# Mutations at the interface of a nanobody and Cystatin-B

The target is Cystatin-B: MSDVICGGWSKTKKADEQTQKICENVKNQVEKEPQKNYAEFHAVEYRSQVVAGINYLIKVHVGGTNYLHLMVLHELPCNAGQEVVTGVQEHHHKDDPLVPF

The starting nanobody, numbered sequentially along its chain, is: QVQLVETGGGLVQAGGSLRLSCAASGNIDDILMEGWYRQAPGKQRELVAAILSDDNTAYADSVQGRFTISRDNAKNAVYLQMNSLTPEDTAVYFCNAVQLLYGSSYPYEPYWGQGTQVTVSS

The predicted pose of the binder on its target:
């Protein structure tokens, strides 16, 4: 019988260099659906959750008054893992709260 | 490039406590998560407790409220405080770290210690 591990979501935290690296690793995934090219792609805030891996919910500034909320999963399999974008919400504003989706 | 060394295992009577330590060395930049796994004979290795670089934590249901994971950044060490131990906690305990690799086809890589035996007697 294996235990399931699922932690709670952290409070909203300021993005750091590590958060920005995660964003850059998944930028191509975000731009393919919907076909977009973001000149600015700057992580500003995030929340984290431990699952069978790590979920990140990241607020990304993409220019002007436009922000994205990204859901990114780092799977922790026995084999090499990838960062997977599991959701994108467009047309958010700076002060919109990060709500898991 | 990350080396992990566990210490603190041993034999303890049921109801007792034990504190495991995991020292990390080498290139320890960009560690996203550190955790403890355990493997009992004949069973798969399972995640017991994890701590993220932002200090968010999670625990397996079977250890919730009894085990506490913590980190000392000055010593590059992670600890597992195990209280109210039962024979079902008997296992080899492994320290794990997950490192973010920027710009790679495989953007993160896990590292494992060699394990430390914990035996809980009735």
């Amino acid at each position: 019988m294996s235990d399931v591990i699922c932690g709670g979501w952290s409070k909203t935290k300021k993005a750091d260099e590590q958060t920005q690296k995660i964003c850059e690793n998944v930028k191509n995934q975000v731009e393919k659906e919907p076909q977009k090219n973001y000149a600015e792609f700057h992580a500003v805030e995030y929340r984290s959750q431990v699952v069978a891996g790590i979920n990140y919910l990241i607020k990304v500034h993409v220019g002007g008054t436009n922000y994205l909320h990204l859901m990114v999963l780092h799977e922790l399999p026995c084999n090499a893992g990838q960062e997977v974008v599991t959701g994108v919400q467009e047309h958010h504003h700076k002060d919109d709260p990060l709500v898991p989706f | 490039q990350v080396q992990l060394v566990e210490t603190g295992g041993g034999l303890v009577q049921a109801g007792g406590s034990l504190r495991l330590s995991c020292a990390a060395s080498g290139n320890i930049d960009d560690i996203l998560m550190e955790g403890w796994y355990r493997q009992a004979p004949g069973k798969q290795r399972e995640l017991v407790a994890a701590i993220l670089s932002d200090d968010n934590t999670a625990y397996a249901d079977s250890v919730q409220g009894r085990f506490t994971i913590s980190r000392d950044n000055a010593k590059n060490a992670v600890y597992l405080q195990m209280n109210s131990l039962t024979p079902e906690d008997t296992a080899v305990y492994f320290c794990n770290a997950v490192q973010l690799l920027y710009g790679s086809s495989y953007p993160y890589e896990p590292y494992w210690g060699q394990g430390t035996q914990v035996t809980v007697s009735s």

All structures and binding changes described here are computed by a model, not measured.

## CDR2 and the neighbouring loops

Design 1 combines L32G, L52F and Y106F, which leave the binder's predicted hold on the target far looser than that of its parent, the starting nanobody. In the parent, Leu32 of CDR1 rests against target Gln18, Leu52 of CDR2 against target Val50 and Ile54, and Tyr106 of CDR3 against target Ala80. The variant cannot be placed reliably on the target. Phenylalanine may crowd the hydrophobic patch, or glycine may loosen CDR1, but their effects cannot be separated.

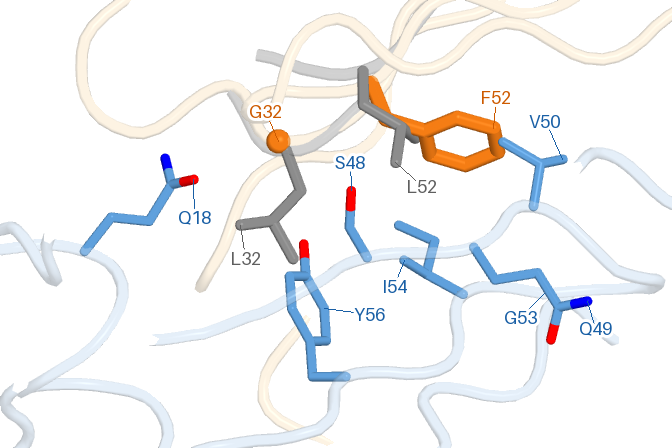
L52F and L32G, overlaid on the parent's pose near target Gln18, Val50 and Ile54, with old side chains in gray, new ones in orange and target residues in blue. The close-ups each come from a single predicted structure, whose polar contacts are dashed; some don't hold up in repeat predictions, and the text doesn't count them.

For design 2, our model suggests that D54Y severely hinders recognition of the target. Binder Asp54, in CDR2, forms a salt bridge and a backbone hydrogen bond with target Lys13, as well as hydrogen bonds to target Tyr46 and Ser48. With tyrosine, no dependable complex emerges, probably because a large neutral ring cannot stand in for a compact carboxylate among these polar partners.

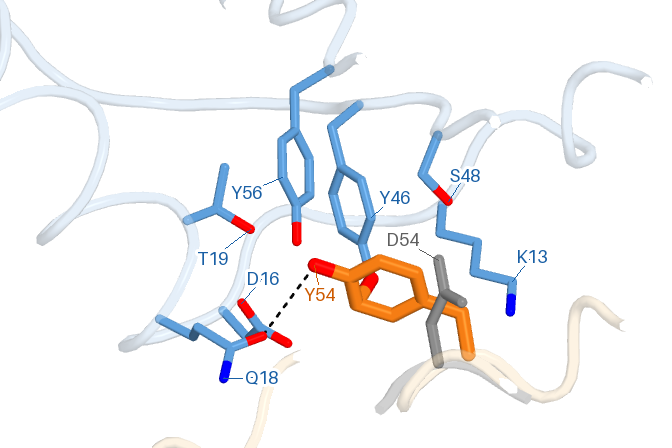
D54Y beside target Lys13, Tyr46 and Ser48.

In design 3, the computed effect of N56Y on binding, judged against the parent, is a large reduction. Binder Asn56, also in CDR2, hydrogen-bonds to the backbone of target Gly8 and Ser48 and to the Ser48 side chain, while lying against target Ser10. The variant's position on the target is uncertain. A small amide can both donate and accept hydrogen bonds close to a backbone, where tyrosine is likely too bulky.

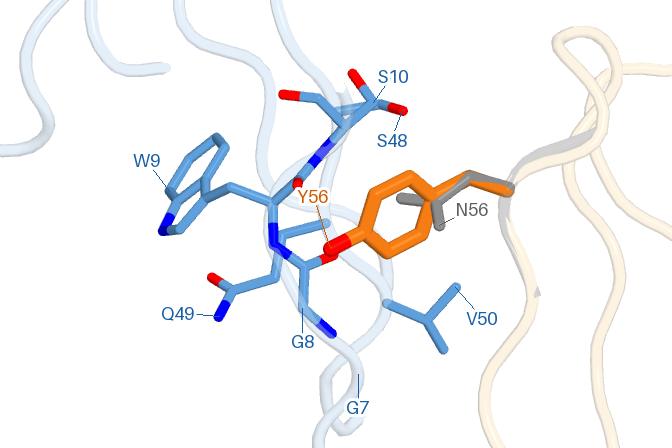
N56Y, overlaid on the parent's pose near target Gly8, Ser10 and Ser48.

If the binder receives the CDR3 mutations Y102R, S105D and Y106P, as in design 4, it is expected to bind less strongly. Binder Tyr102 lies against target Lys21 and Glu24, whereas arginine keeps only the Lys21 contact and brings a positive charge close to it. Binder Asp105 finds no steady partner, and Pro106 trades the tyrosine's contact with target Ala80 for a slight brush with Gly81. Charge repulsion is a plausible cause, although the proline may also reshape the loop.

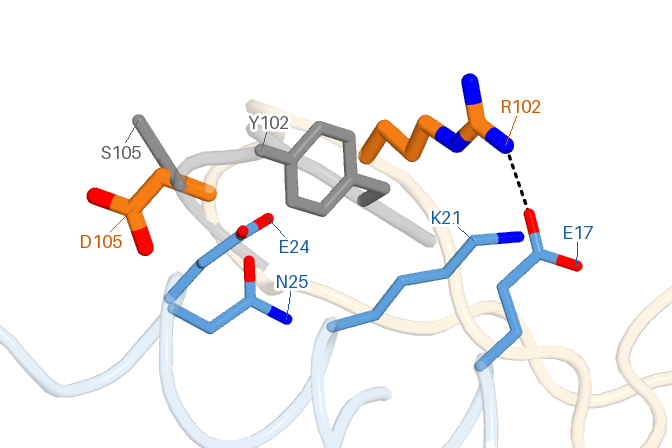
Y102R and S105D with target Glu17, Lys21, Glu24 and Asn25.

All told, design 5, the D54Q variant, is predicted to bind far more weakly than the parent. Glutamine can still form hydrogen bonds, yet the model finds no trustworthy arrangement of the two proteins. Polarity alone therefore seems insufficient at target Lys13, Tyr46 and Ser48, which may require the charge of aspartate, its shorter reach, or both.

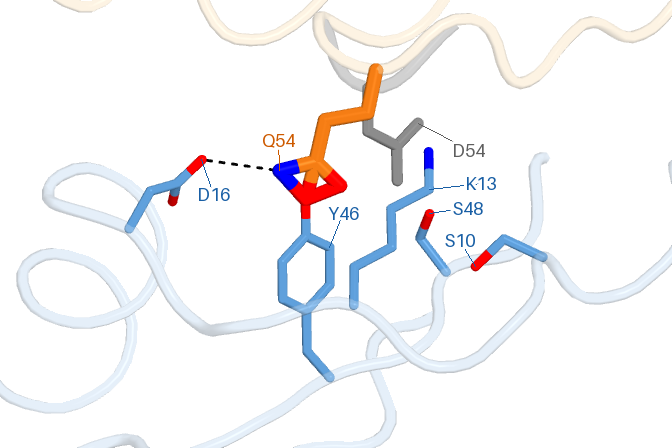
D54Q near target Lys13, Tyr46 and Ser48.

Bearing L32I, A58F and Y102R, design 6 binds much less strongly in the model. Binder Ala58, in CDR2, sits against target Ile5 and Val50, where a phenyl ring may not fit. The other mutations change the branching of the side chain next to target Gln18 and again put arginine at the position facing target Lys21. Without a reliable structure for the variant, none can be singled out.

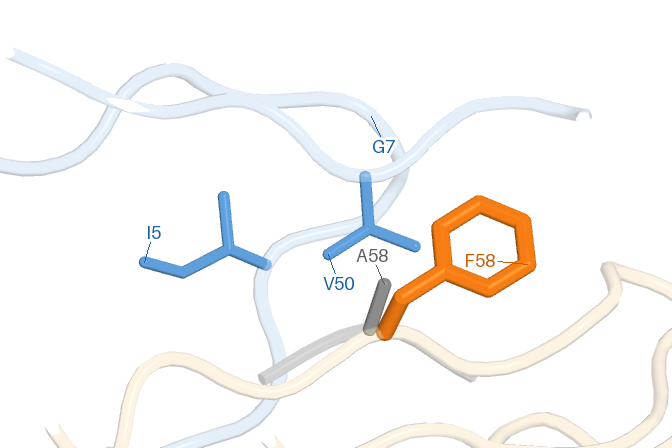
A58F with target Ile5, Gly7 and Val50.

Design 7 introduces D30N, A58G and Y102W, which tighten the binder's predicted hold relative to the parent. In CDR1, Asn30 gives up the aspartate's salt bridge with target Lys21, while binder Trp102 stays against that lysine but loses the tyrosine's contact with target Glu24. Binder Gly58 only grazes the surface that alanine occupied.

Nearby, however, new backbone-to-backbone hydrogen bonds join binder Tyr59 to target Cys6 and binder Asp61 to target Val4. Removing the methyl group may let the target's N-terminal segment lie closer to the binder, though the gain can be assigned only to the three mutations together. All three are carried forward in the new parent.

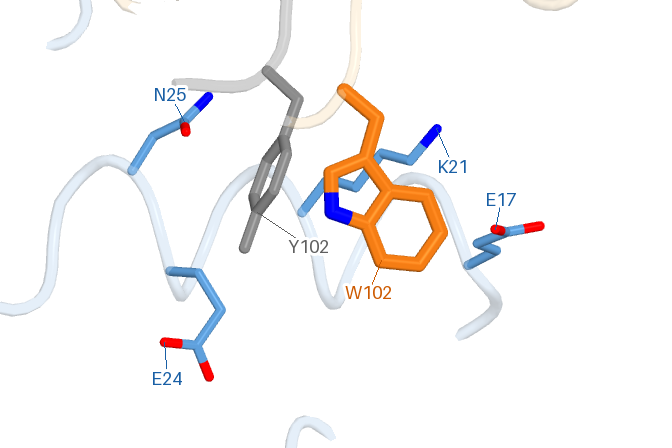
Y102W beside target Glu17, Lys21, Glu24 and Asn25.

## CDR3 and the surface around target His74

For design 8, our model suggests that Y108L has essentially no effect on recognition. Binder Tyr108 contacts target His74 and Glu83 and hydrogen-bonds to the glutamate. Leucine loses that bond but still meets His74 and also reaches target Gly81, which may compensate in this parent. The mutation is not kept.

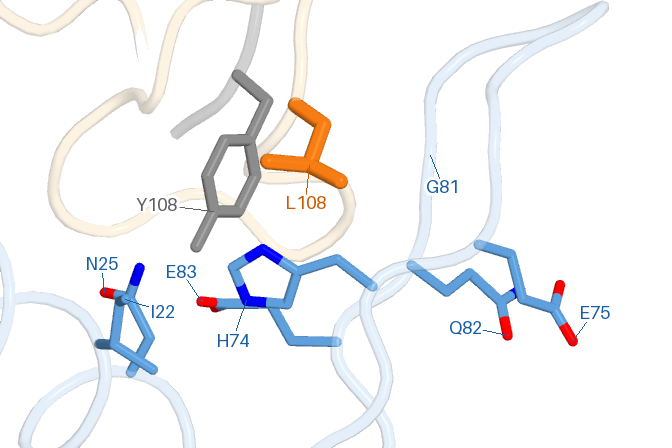
Y108L near target His74, Gly81 and Glu83.

In design 9, the modelled effect of P110Y on binding is an improvement over the parent. Binder Pro110, in CDR3, touches only target Pro77. Tyrosine lies against target His74, Leu76 and Gly81 and forms hydrogen bonds to His74 and the Gly81 backbone. Elsewhere, binder Ala50 gains contact with target Val50, and binder Val98 with target Leu76. A ring tipped with a hydroxyl appears well matched to this partly hydrophobic, partly polar surface. Design 9 becomes the parent.

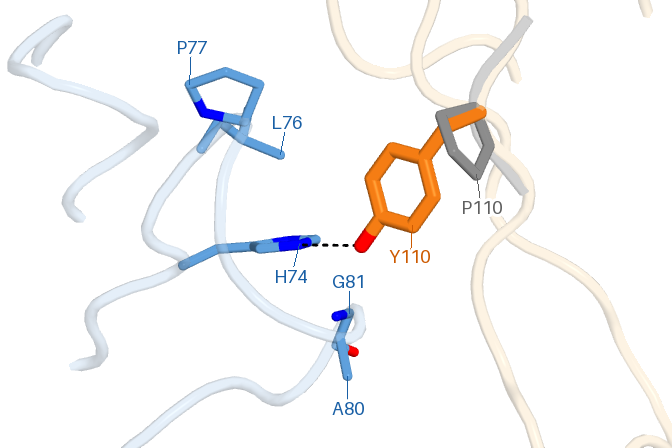
P110Y with target His74, Leu76, Pro77 and Gly81.

If this parent receives L100Q, S104P and Y108L, giving design 10, it is predicted to bind far less strongly. Binder Leu100 leans on Gln18 and Lys21 of the target helix, whereas glutamine makes only glancing contacts. Binder Leu108 merely skims target Gly81, losing the tyrosine's interactions with His74 and Glu83. Binder position 104 has no stable contact before or after, although proline could constrain the loop. Weakening two CDR3 contact points at once probably contributes to the loss.

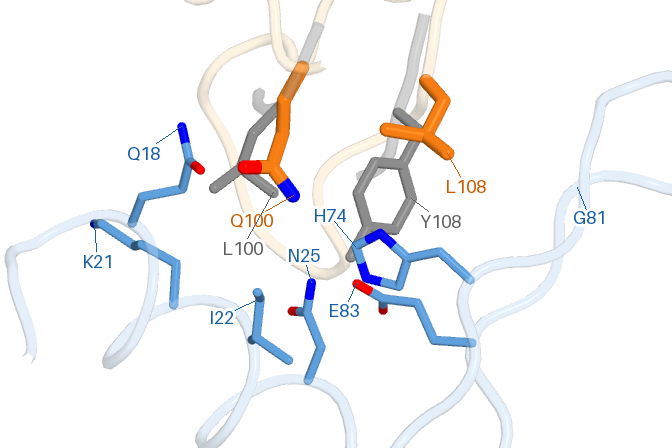
Y108L and L100Q among target Gln18, Lys21, His74 and Glu83.

Design 11 carries Y108L alone and, all told, is computed to bind more weakly than the parent. Leucine retains contact with target His74 but not with Gly81 or Glu83, and binder Met33 and Val98 both disengage from target Leu76. The same mutation is neutral in design 8, before P110Y, so its cost depends on the background. One possibility is that binder Tyr110 now occupies the space at target Gly81 that leucine would otherwise use.

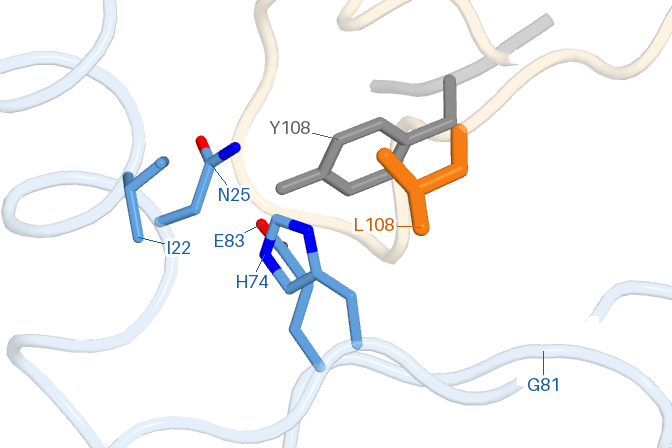
Y108L beside target His74, Gly81 and Glu83.

## The polar site around target Lys13

Design 12 applies D54Y to the current parent, and our model suggests that it greatly hinders recognition. The parent's Asp54 still bonds to target Lys13, Tyr46 and Ser48, and the tyrosine variant again has no well-defined position on the target. The contacts gained elsewhere apparently cannot make up for this network.

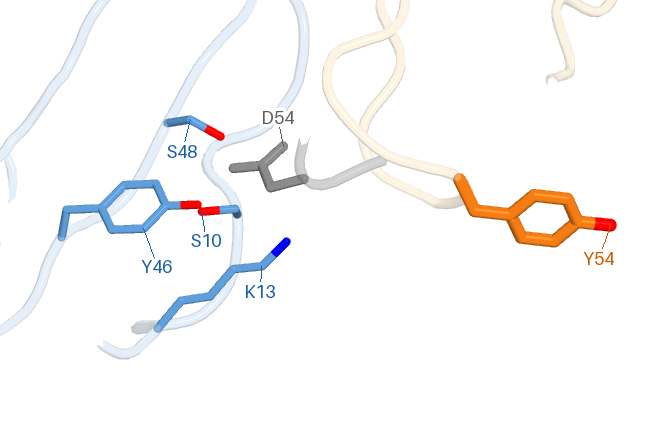
D54Y, overlaid on the parent's pose near target Ser10, Lys13, Tyr46 and Ser48.

In design 13, the predicted effect of D54S on binding is a large reduction. Serine still touches target Lys13 and hydrogen-bonds to target Ser48, but the salt bridge, the backbone hydrogen bond to Lys13 and the interactions with target Tyr46 disappear. Because serine is small, excess bulk cannot explain every loss at this position. Tyrosine, glutamine and serine all lack the negative charge, which points to the carboxylate as the important feature.

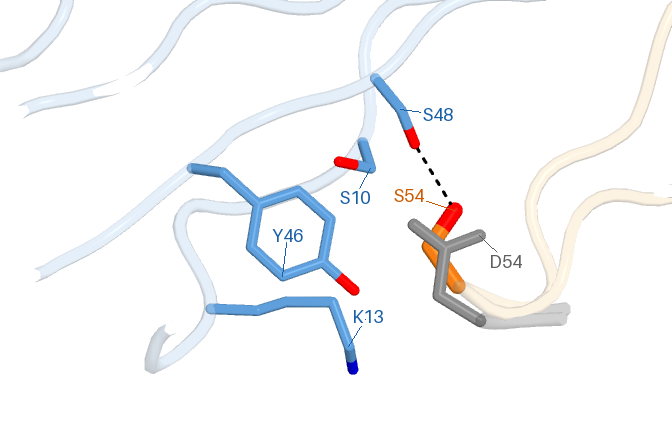
D54S with target Ser10, Lys13, Tyr46 and Ser48.

## CDR3 along target His74 to Glu83

Bearing V98I, design 14 binds with about the same predicted strength as the parent. Binder Val98 rests on target Leu76, while isoleucine makes only light contact with Leu76 and target His74. Binder Leu47 picks up a contact with the same target leucine, so the extra carbon seems to redistribute the packing without improving it. The parent keeps valine.

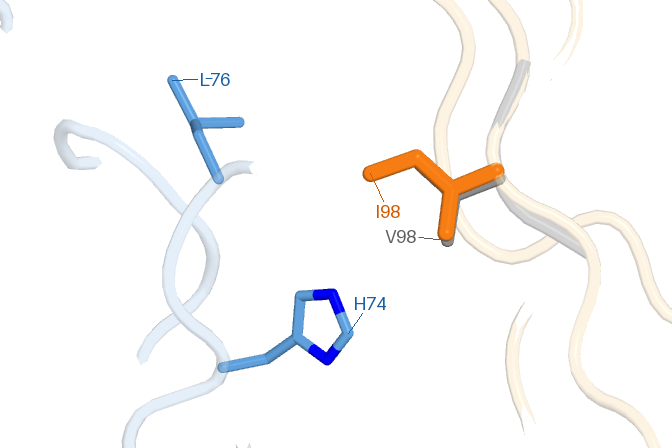
V98I next to target His74 and Leu76.

In design 15, Y108K leaves the binder's modelled hold on the target much looser. Lysine reaches the same target residues as tyrosine, namely His74, Gly81 and Glu83, and forms a salt bridge with Glu83 in place of the hydrogen bond. These local contacts do not explain so large a loss. Further away, binder Trp102 loses target Glu17 and Gln18, and binder Ala50 loses target Val50, which suggests that the rigid ring helps seat the binder in a way that a flexible, charged chain does not.

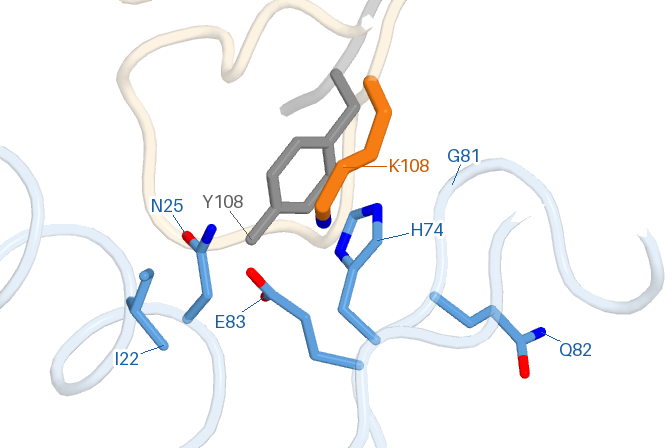
Y108K near target His74, Gly81 and Glu83.

For design 16, our model suggests that Y110N hinders recognition. Asparagine touches only target Pro77, as the original proline does, and forfeits both of the tyrosine's hydrogen bonds along with its packing against target His74, Leu76 and Gly81. Although the amide can form hydrogen bonds, it is probably too short to reach these partners and offers little hydrophobic surface.

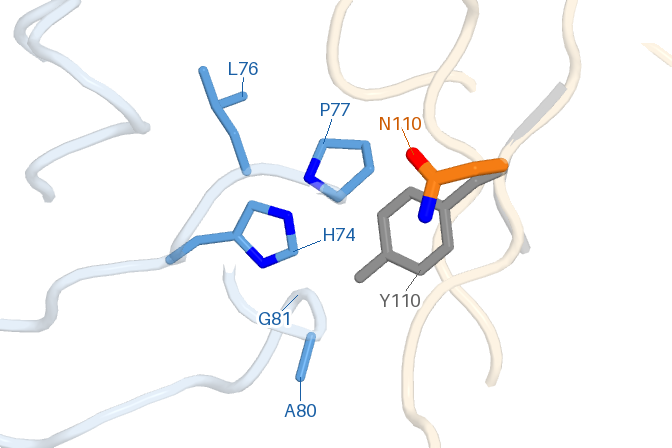
Y110N with target His74, Leu76, Pro77 and Gly81.

## CDR1 and the contacts with the target helix and strands

In design 17, the computed effect of E34I on binding, judged against the parent, is an improvement. Neither glutamate nor isoleucine at this CDR1 position contacts the target consistently, and binder Tyr110 even loses its hydrogen bond to the backbone of target Gly81. The contacts therefore do not account for the gain. A neutral, β-branched residue might support the binder's local structure next to Met33, but this is conjecture. E34I is carried forward.

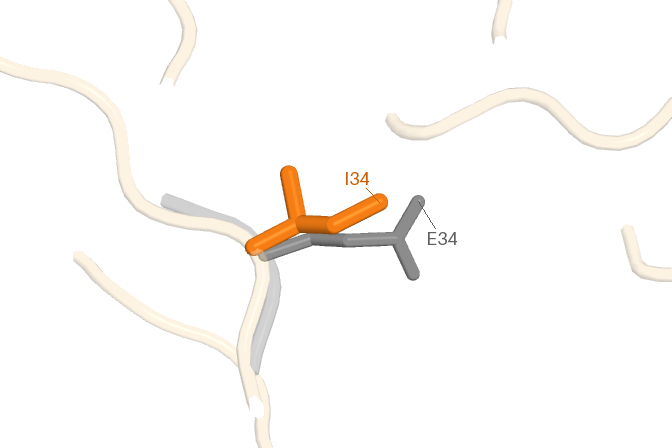
E34I, with no target residue close enough to be drawn.

If the new parent receives L52Y, as in design 18, it is expected to bind far less strongly. Binder Leu52 covers target Val50 and Ile54, and the model cannot settle on a placement for the tyrosine variant. This aliphatic patch probably has too little room for a ring and may suit a hydroxyl poorly. The result with L52F in design 1 is consistent with crowding, although other mutations accompany it there.

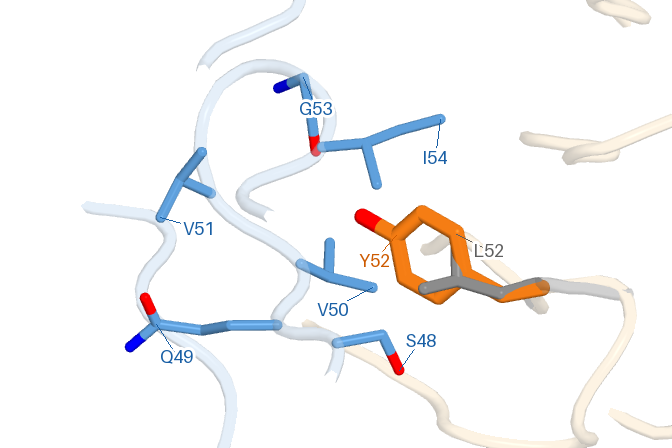
L52Y, overlaid on the parent's pose near target Val50 and Ile54.

All told, design 19, which combines L32I, W102F and Y108N, is predicted to bind more weakly than the parent. Binder Ile32 keeps the contact with target Gln18 and adds one with Ile54. Binder Phe102 reaches only target Lys21, whereas tryptophan spans Glu17, Gln18 and Lys21 on the helix. Binder Asn108 stays against target His74 but exchanges the hydrogen bond to Glu83 for one to the Gly81 backbone. Reduced aromatic surface in CDR3 may outweigh the added contacts, although no mutation is isolated.

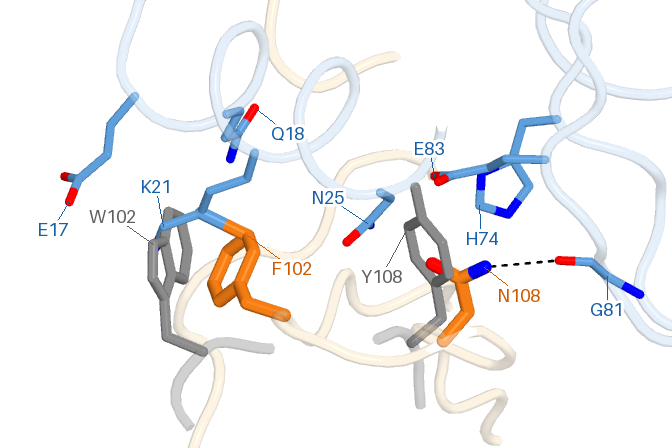
Y108N and W102F with target Glu17, Gln18, Lys21, His74 and Glu83.

## The interface as a whole

The best design overall is design 17, which carries D30N, E34I, A58G, Y102W and P110Y and is predicted to bind far more strongly than the starting nanobody.

Its sequence is: QVQLVETGGGLVQAGGSLRLSCAASGNIDNILMIGWYRQAPGKQRELVAAILSDDNTGYADSVQGRFTISRDNAKNAVYLQMNSLTPEDTAVYFCNAVQLLWGSSYPYEYYWGQGTQVTVSS

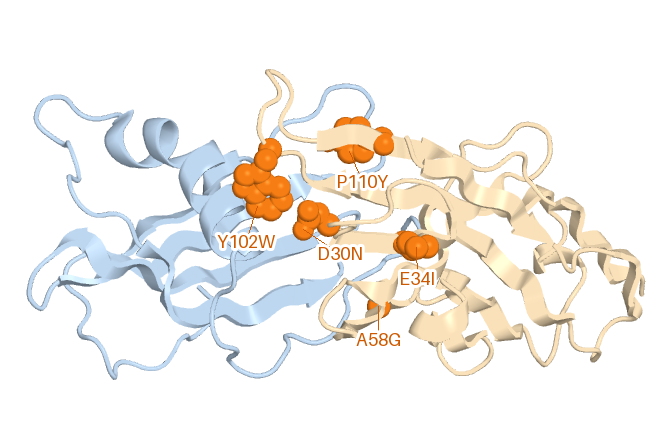
The whole final complex, with the target in pale blue, the binder in pale orange and the side chains that differ from the start as orange spheres.

Against Cystatin-B, the predictions favor a compact CDR2 that keeps its original chemistry at three positions. Binder Asp54 supplies a short acidic side chain for target Lys13, Tyr46 and Ser48, binder Asn56 a small amide for target Gly8 and Ser48, and binder Leu52 an aliphatic group for target Val50 and Ile54. Tyrosine is strongly disfavored at all three, as is every neutral replacement tested for Asp54. Glycine at binder position 58 accompanies backbone pairing with the target's N-terminal segment, but it is favored only as part of a set with Asn30 and Trp102.

In CDR3, the predictions favor large aromatic side chains. Binder Tyr108 and Tyr110 combine packing with hydrogen bonds between target His74 and Glu83, while binder Leu100 and Trp102 cover the target helix. Away from direct contact, isoleucine is preferred to glutamate at binder position 34. The changes to avoid in CDR3 are asparagine at position 110, leucine at 108 once Tyr110 is present, lysine at 108 despite its salt bridge, and, less certainly, a positive charge at 102 facing target Lys21.